# Minibinder variants against a PepSY domain-containing protein

The target was a PepSY domain-containing protein from Candidatus Woesearchaeota archaeon.

Target sequence: MQEKEDSTDAFDCYDRITKSPEFAGKKDKIDYLAHFFVMLDSKFQKLSNWQIGFYNKKEDLVIVFELTQDSSIKMTESKPLKLKEQHIVEELSLNEVKINFETALENLKKIMNEKYPGNFPMKTMVLLQEKEKIPIWNLTVVTNTYNTLNVKLDAKTGKVIDHSLSSLLSWGTK

Starting binder sequence: MDDEEKKKFAARIIRPLMLRSDLEFLSKAMVSNMMKLFKEDLPDLFEAFDEFLDDDDDDDDDDDDDDDDDDDDD

Co-folded model of the target and the binder:
């Protein structure tokens, strides 16, 4: 019985990326860490590698690194797609993140079971980013009935900031 | 994924998710990853959107105004 110990932890990916030649080659254009992102399947298993984004303030560019299964590093640069054009991408204070990915998932599952029974996940988006100087696990589950369940957790304390369920098919105002 | 499907994905999935999940920004890599991973669900999802939108206002928002692709020519 083999298990899947190759599931690369988000912070191990960060460490390997920041020590890589690819990162060193971009270091002069990187101002700070912006986010971690991963997609999950219906059983909350990773469907993608961790994507780790760094921000260039002068150019308003996000430089995303991804450590692939063959240990290579992919890098892409692009302008961010913003809700508000004037938004400044905040630095993610990684040293203040005390709640890891596995704990964030456990909290998500608890909220789903207690508050939203009968909602079956299809895909889940997991985002760790800074908002208003708070590191937040922003977790969005798209269900098989095309609802979106969003849970925001304070990544420092694990406290639930908010949660909501809405229809992806119905966009009404908020 | 062709360009029409990309536009539908951006309008019907990305934008609503950003608004409802209070995502301040997404990178192109995130969007590309989402498109790839939702690809097998897209036919059913787009069919559900089409059925839902038949009863609503015009879903054409004209934000694709700058695309003078190969269709200019008629």
């Amino acid at each position: 019985m083999q298990e899947k110990e190759d599931s690369t932890d988000a912070f191990d990916c960060y460490d390997r990326i920041t020590k890589s030649p690819e990162f060193a080659g971009k270091k002069d254009k990187i101002d700070y860490l912006a986010h971690f992102f991963v997609m999950l399947d219906s059983k909350f298993q990773k469907l993608s590698n961790w994507q780790i984004g760094f921000y260039n303030k002068k150019e308003d560019l996000v430089i995303v690194f991804e450590l692939t299964q063959d240990s290579s590093i992919k890098m892409t640069e692009s302008k961010p797609l913003k809700l508000k054009e004037q938004h400044i991408v905040e630095e993610l204070s990684l040293n203040e993140v005390k709640i890891n990915f596995e704990t964030a998932l456990e909290n998500l599952k608890k909220i789903m079971n207690e508050k939203y029974p009968g909602n079956f996940p299809m895909k889940t988006m997991v985002l760790l980013q800074e908002k208003e100087k708070i590191p937040i696990w922003n977790l969005t589950v798209v269900t098989n009935t095309y609802n979106t369940l969003n849970v925001k957790l304070d990544a420092k304390t694990g406290k639930v900031i908010d949660h909501s369920l809405s229809s992806l098919l119905s966009w009404g105002t908020k | 994924m062709d360009d029409e499907e990309k536009k539908k994905f951006a309008a019907r999935i990305i934008r609503p998710l950003m608004l409802r999940s209070d995502l301040e920004f997404l990178s192109k890599a995130m969007v590309s990853n989402m498109m790839k991973l939702f690809k097998e669900d897209l036919p059913d999802l787009f069919e559900a959107f089409d059925e839902f939108l038949d009863d609503d206002d015009d879903d054409d928002d004209d934000d694709d105004d700058d695309d003078d692709d190969d269709d200019d020519d008629d």

All structures and binding outcomes here were predicted by modelling, and none was measured.

## Helix 1 and the adjoining loop

The first variant made the substitution M18Q in helix 1 of the binder, where Met18 lay against the target's Leu81, Lys82 and Leu83. Computed binding went up relative to the starting design, and this variant became the reference. Gln18 stayed against Leu83 and formed a hydrogen bond to the backbone of Leu81. Glutamine has about the reach of methionine but ends in an amide, which probably suited a target loop with a backbone group available for pairing.

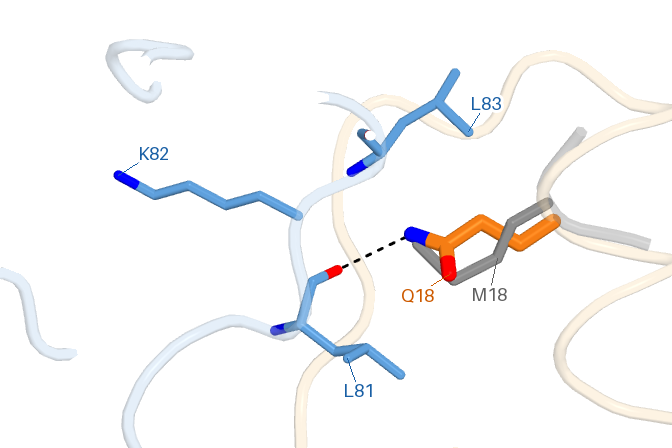
M18Q beside the target's Leu81, Lys82 and Leu83, with the old side chain in gray, the new one in orange and target residues in blue. Only one of the repeated predictions is pictured each time, with dashes for its possible hydrogen bonds; the text counts only contacts that most of the models share.

In the loop between the binder's helices, L23Q replaced a leucine that touched the target's Asn138. The modelled interaction got weaker, so Leu23 was retained. Gln23 rested on the target's Leu127 instead, and the binder's Pro16 lost touch with the target's Leu168 and Trp171. The amide may have paid the cost of leaving water without finding a hydrogen-bond partner.

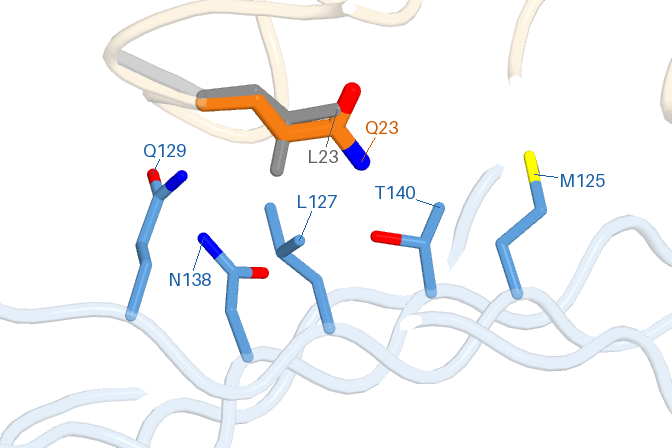
L23Q with the target's Met125, Leu127, Gln129, Asn138 and Thr140.

A11K changed a helix 1 alanine that only grazed the target's Trp171. Computed binding held about level, and the reference stood. Lys11 made no lasting contact, so its charge apparently had nothing to pair with.

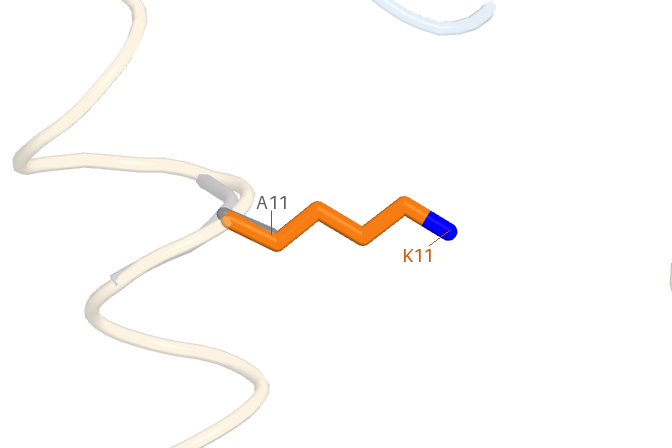
A11K, with no target residue near enough to be drawn.

## The helices, the loop and the acidic tail

In helix 2 of the binder, N33T replaced an asparagine that hydrogen-bonded to the target's Ser48. The substitution was expected to enhance affinity and joined M18Q in the reference. Thr33 hydrogen-bonded to the target's Gln51 instead and packed against Phe37 and Met39. Threonine carries both a hydroxyl and a methyl group, a likely advantage where polar and hydrophobic target residues meet.

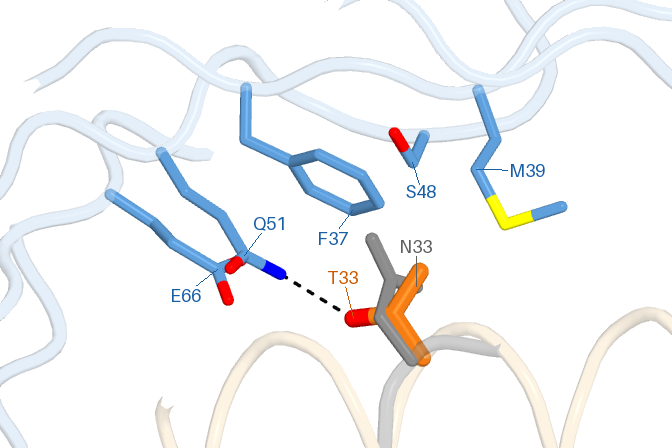
N33T among the target's Phe37, Met39, Ser48 and Gln51.

D69Y fell in the binder's aspartate-rich tail, where Asp69 had no stable contact with the target. It was predicted to be harmless but no help, and was not kept. Tyr69 also found no partner, suggesting that an aromatic ring adds little on a segment that does not settle against the target.

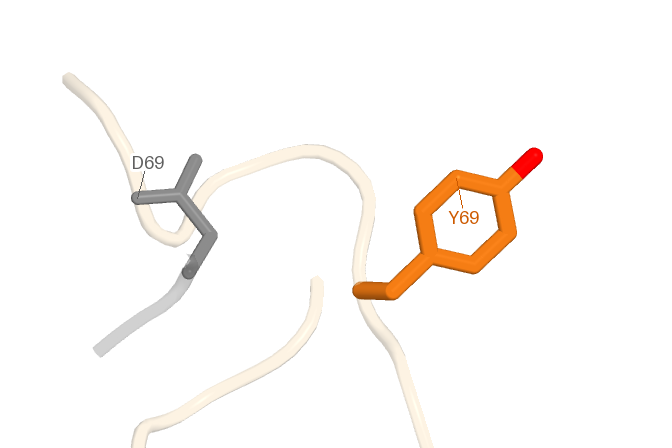
D69Y, with the earlier binder overlaid on the new pose and no target residue close enough to show.

Near the end of helix 1, L19P replaced a leucine that contacted the target's Leu83 and Trp171. Computed binding went down sharply, and the variant was dropped. The complex could no longer be modelled with confidence, so no new contacts could be assigned. Proline lacks a backbone NH and restricts the chain's geometry, so it may have distorted the helix as well as removing the leucine's packing.

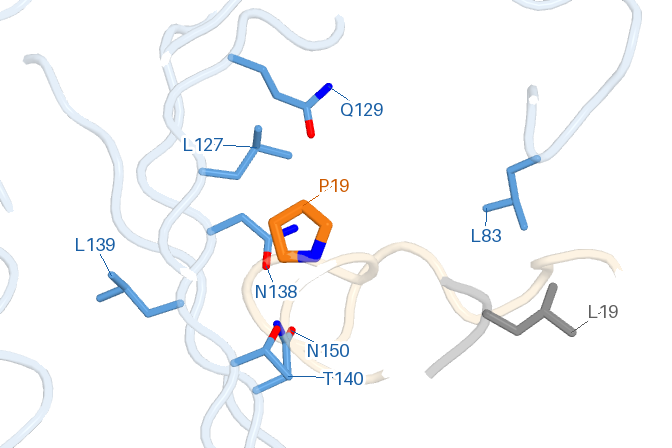
L19P overlaid on the earlier design's pose, with target residues including Leu83, Gln129, Asn138 and Thr140.

L53H altered a leucine far along helix 2 that had no consistent contact with the target. This was predicted to boost binding and was carried forward. His53 hydrogen-bonded to the backbone of the target's Leu169 and leaned on Thr173. Its polar ring probably let a previously idle position engage the target's C-terminal segment in a way leucine could not.

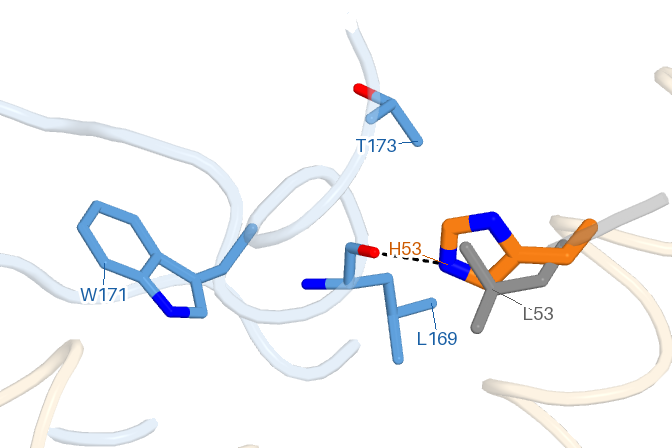
L53H next to the target's Leu169, Trp171 and Thr173.

In the binder's central loop, F25Y changed a phenylalanine nestled among the target's His35, Val62, Pro80, Lys82 and Val89. The modelled interaction got stronger, making M18Q+N33T+L53H+F25Y the reference. Tyr25 kept all those neighbors and added a hydrogen bond to His35. The likely benefit was a hydroxyl that reached a polar partner while the ring stayed seated. Elsewhere, the binder's Ala11 gained a backbone-to-backbone hydrogen bond with the target's Thr173, while Thr33 lost contact with the target's Phe37.

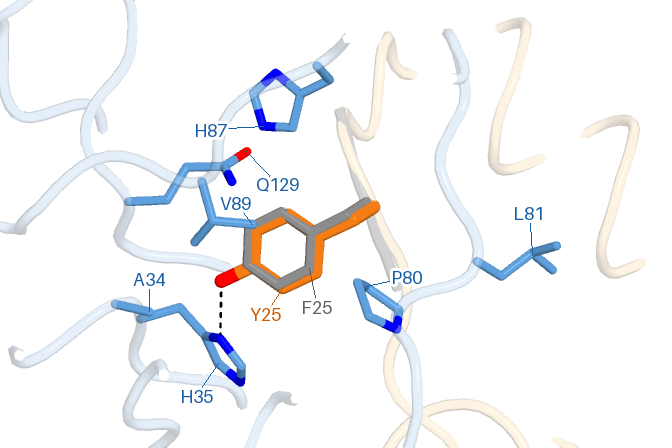
F25Y with the target's His35, Pro80, Leu81, His87 and Val89.

D66V replaced another tail aspartate that made no persistent contact with the target. Computed binding was essentially unchanged, and the reference stayed as it was. Val66 remained free of the target too, consistent with this stretch of the tail lying outside the interface.

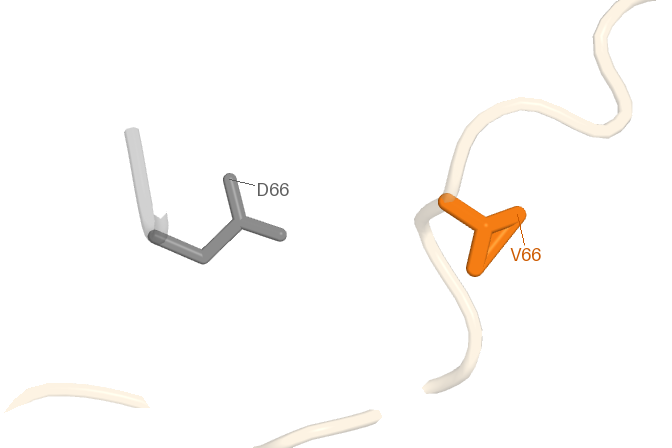
D66V, with the earlier binder superimposed on the new pose and no target residue within drawing range.

## Helix 2 and the central loop

F38K replaced a helix 2 phenylalanine that packed against the target's Met39, Met122, Lys123 and Val142. It was expected to reduce affinity and was set aside. Lys38 held none of those contacts, and the binder's Ala11 and Arg20 lost their hydrogen bonds to the target's Thr173 and Ser166. Losing the ring from a largely hydrophobic patch was the likely cause, and a positive charge near the target's Lys123 may have added to the cost.

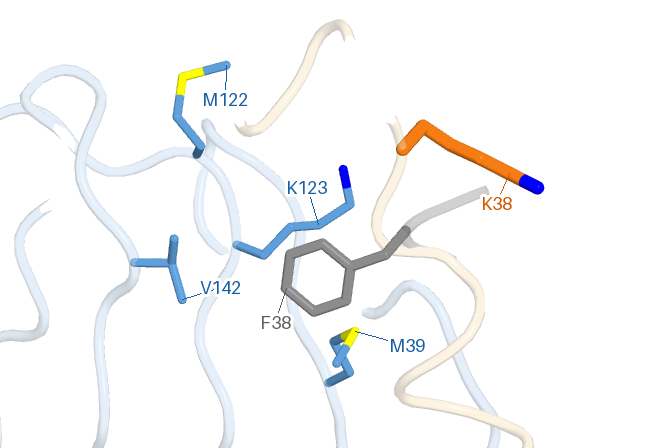
F38K facing the target's Met39, Met122, Lys123 and Val142.

Near the start of helix 2, A29V enlarged an alanine that touched the target's Val64 and made a backbone hydrogen bond to Gln51. The substitution was predicted to be harmless, with no clear gain, so Ala29 stayed. Val29 packed against the target's Gln51, Val64 and Thr76, but the backbone hydrogen bonds from binder positions 29 and 30 to Gln51 disappeared. The extra packing may simply have offset that loss.

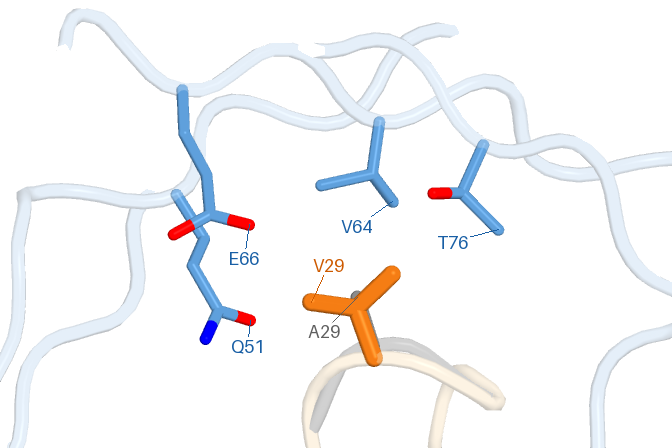
A29V beside the target's Gln51, Val64, Glu66 and Thr76.

D22E lengthened a loop aspartate that formed a salt bridge with the target's Lys131 and lay against Lys152. The modelled interaction was about as strong as before, and the reference was retained. Glu22 moved the salt bridge to Lys152 and came close to the target's Asp162, which carries the same charge. Swapping lysine partners while approaching another acid plausibly left no net benefit.

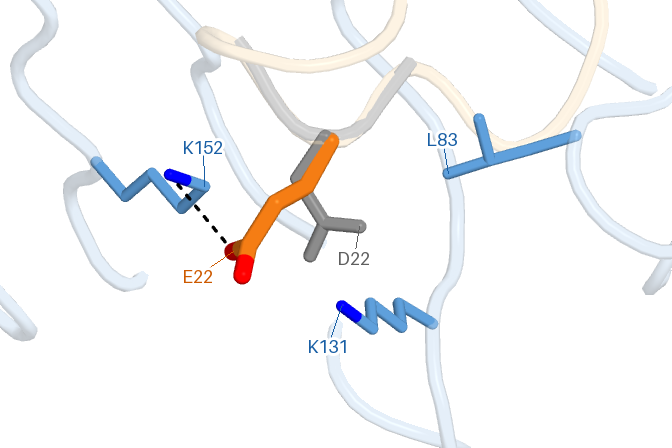
D22E with the target's Leu83, Lys131 and Lys152.

In helix 2, M34L replaced a methionine resting on the target's Met39 and Met125. Computed binding barely moved, and the substitution was not adopted. Leu34 touched the same residues, suggesting that either hydrophobic side chain could serve. Neighbors rearranged, with the binder's Leu23 reaching the target's Met125 and the binder's Leu17 leaving Met125, Val142 and Thr148.

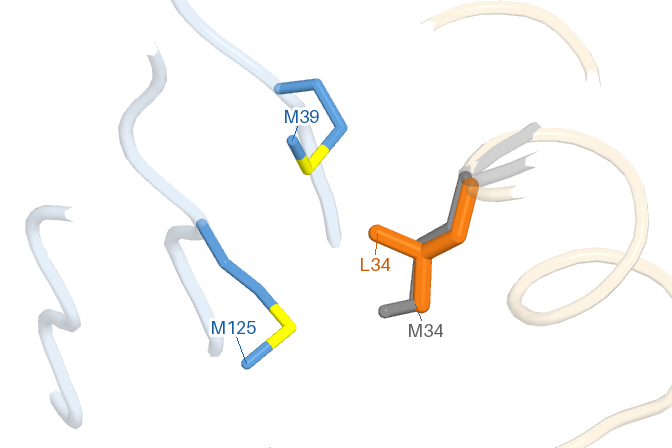
M34L against the target's Met39 and Met125.

L45M changed a helix 2 leucine that lay against the target's Tyr146. It was expected to leave affinity about the same, so Leu45 remained. Met45 kept Tyr146 and also reached the target's Met122. A flexible hydrophobic chain of similar size seemed an adequate stand-in, although the added contact brought no evident gain.

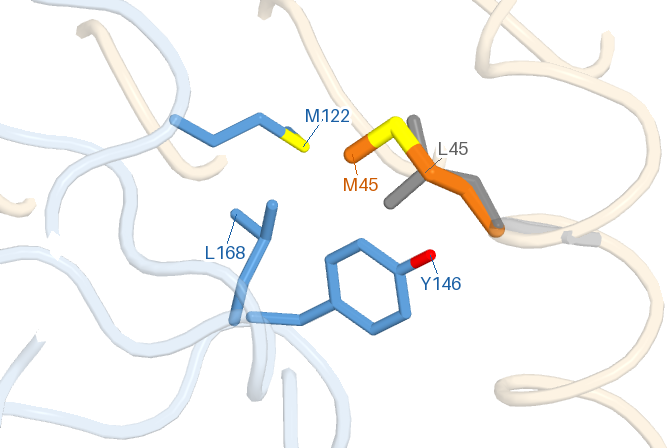
L45M near the target's Met122, Tyr146 and Leu168.

In the central loop, L26F replaced a leucine that packed on the target's Leu81 and shared a backbone-to-backbone hydrogen bond with it. Computed binding stayed roughly level, leaving the reference in place. Phe26 preserved the hydrogen bond, but its ring lay on the target's Met125. The binder's Leu17 again lost Met125, Val142 and Thr148, so the larger side chain may only have redistributed the packing.

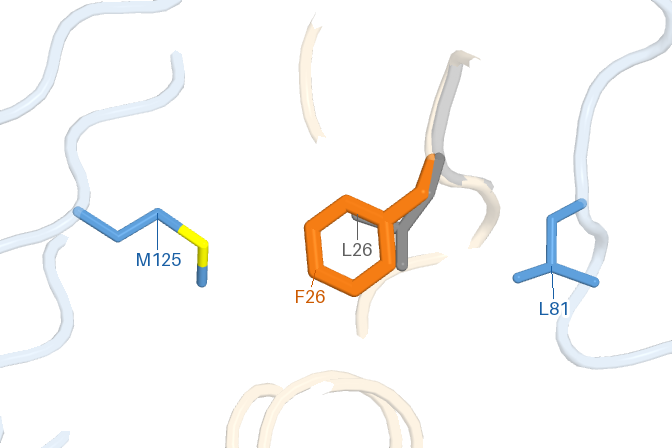
L26F with the target's Leu81 and Met125.

F38V returned to the binder phenylalanine that covered the target's Met39, Met122, Lys123 and Val142. The substitution was predicted to be harmful and was not kept. Val38 made no steady contact, and the hydrogen bonds from the binder's Ala11 and Arg20 were again lost. Together with F38K, this suggested that the site needed the bulk and reach of the ring, since a small hydrophobic side chain did not suffice.

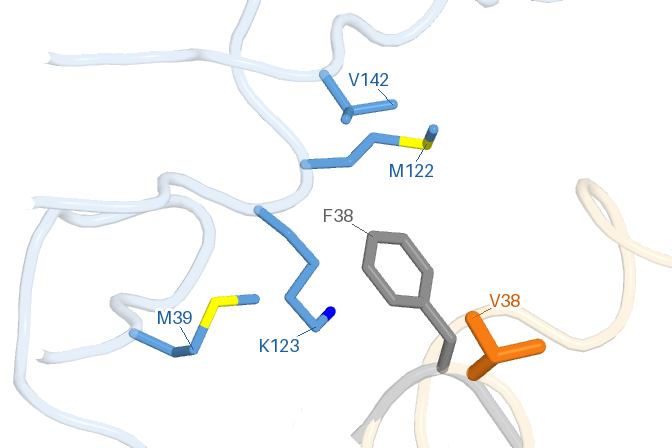
F38V facing the target's Met39, Met122, Lys123 and Val142.

L45A shortened the helix 2 leucine that packed against the target's Tyr146. This was predicted to diminish binding, and the reference was unchanged. Ala45 still touched Tyr146 and also met the target's Leu169, while contacts along the binder's helix 1 shifted, so the contacts alone did not clearly explain the decline. Because methionine had been tolerated, the position probably needed more hydrophobic surface than a methyl group offers.

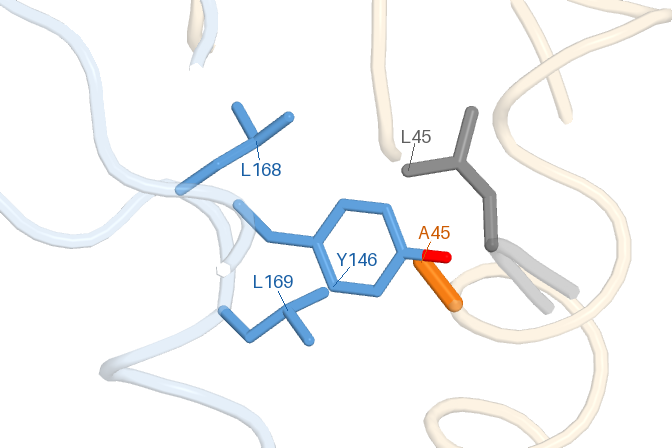
L45A near the target's Tyr146, Leu168 and Leu169.

## The resulting complex

The best design overall was M18Q+N33T+L53H+F25Y. Its computed binding was far stronger than that of the starting design, and its interface was modelled with confidence.

Final binder sequence: MDDEEKKKFAARIIRPLQLRSDLEYLSKAMVSTMMKLFKEDLPDLFEAFDEFHDDDDDDDDDDDDDDDDDDDDD

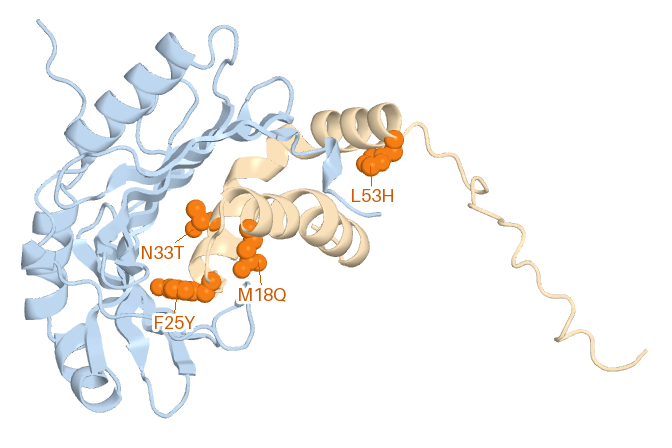
The whole final complex, with the target in pale blue, the binder in pale orange and the side chains that differ from the start as orange spheres.

## What the predictions favored for this target

The predictions favored a hydrophobic face on helix 2: a large ring at binder position 38 over the target's Met39, Met122 and Val142, and leucine or methionine at positions 34 and 45. In the loop, leucine was preferred to glutamine at position 23. Position 26 accepted leucine or phenylalanine with its backbone paired to the target's Leu81, and position 22 accepted either acidic residue near the target's Lys131 and Lys152. The binder's Pro16, Leu17, Glu24 and Asp41 also supported the modelled interface but were never varied.

Around that packing, the predicted gains came from side chains able to make a hydrogen bond while also resting on the target. The binder's Gln18 and His53 reached the backbone of the target's Leu81 and Leu169, respectively, while Tyr25 paired with the target's His35 and Thr33 with its Gln51.

The predictions argued most strongly against proline at binder position 19, and also against lysine or valine at 38, alanine at 45 and glutamine at 23. Lysine at 11, valine at 29 and the substitutions tried in the acidic tail offered no computed advantage.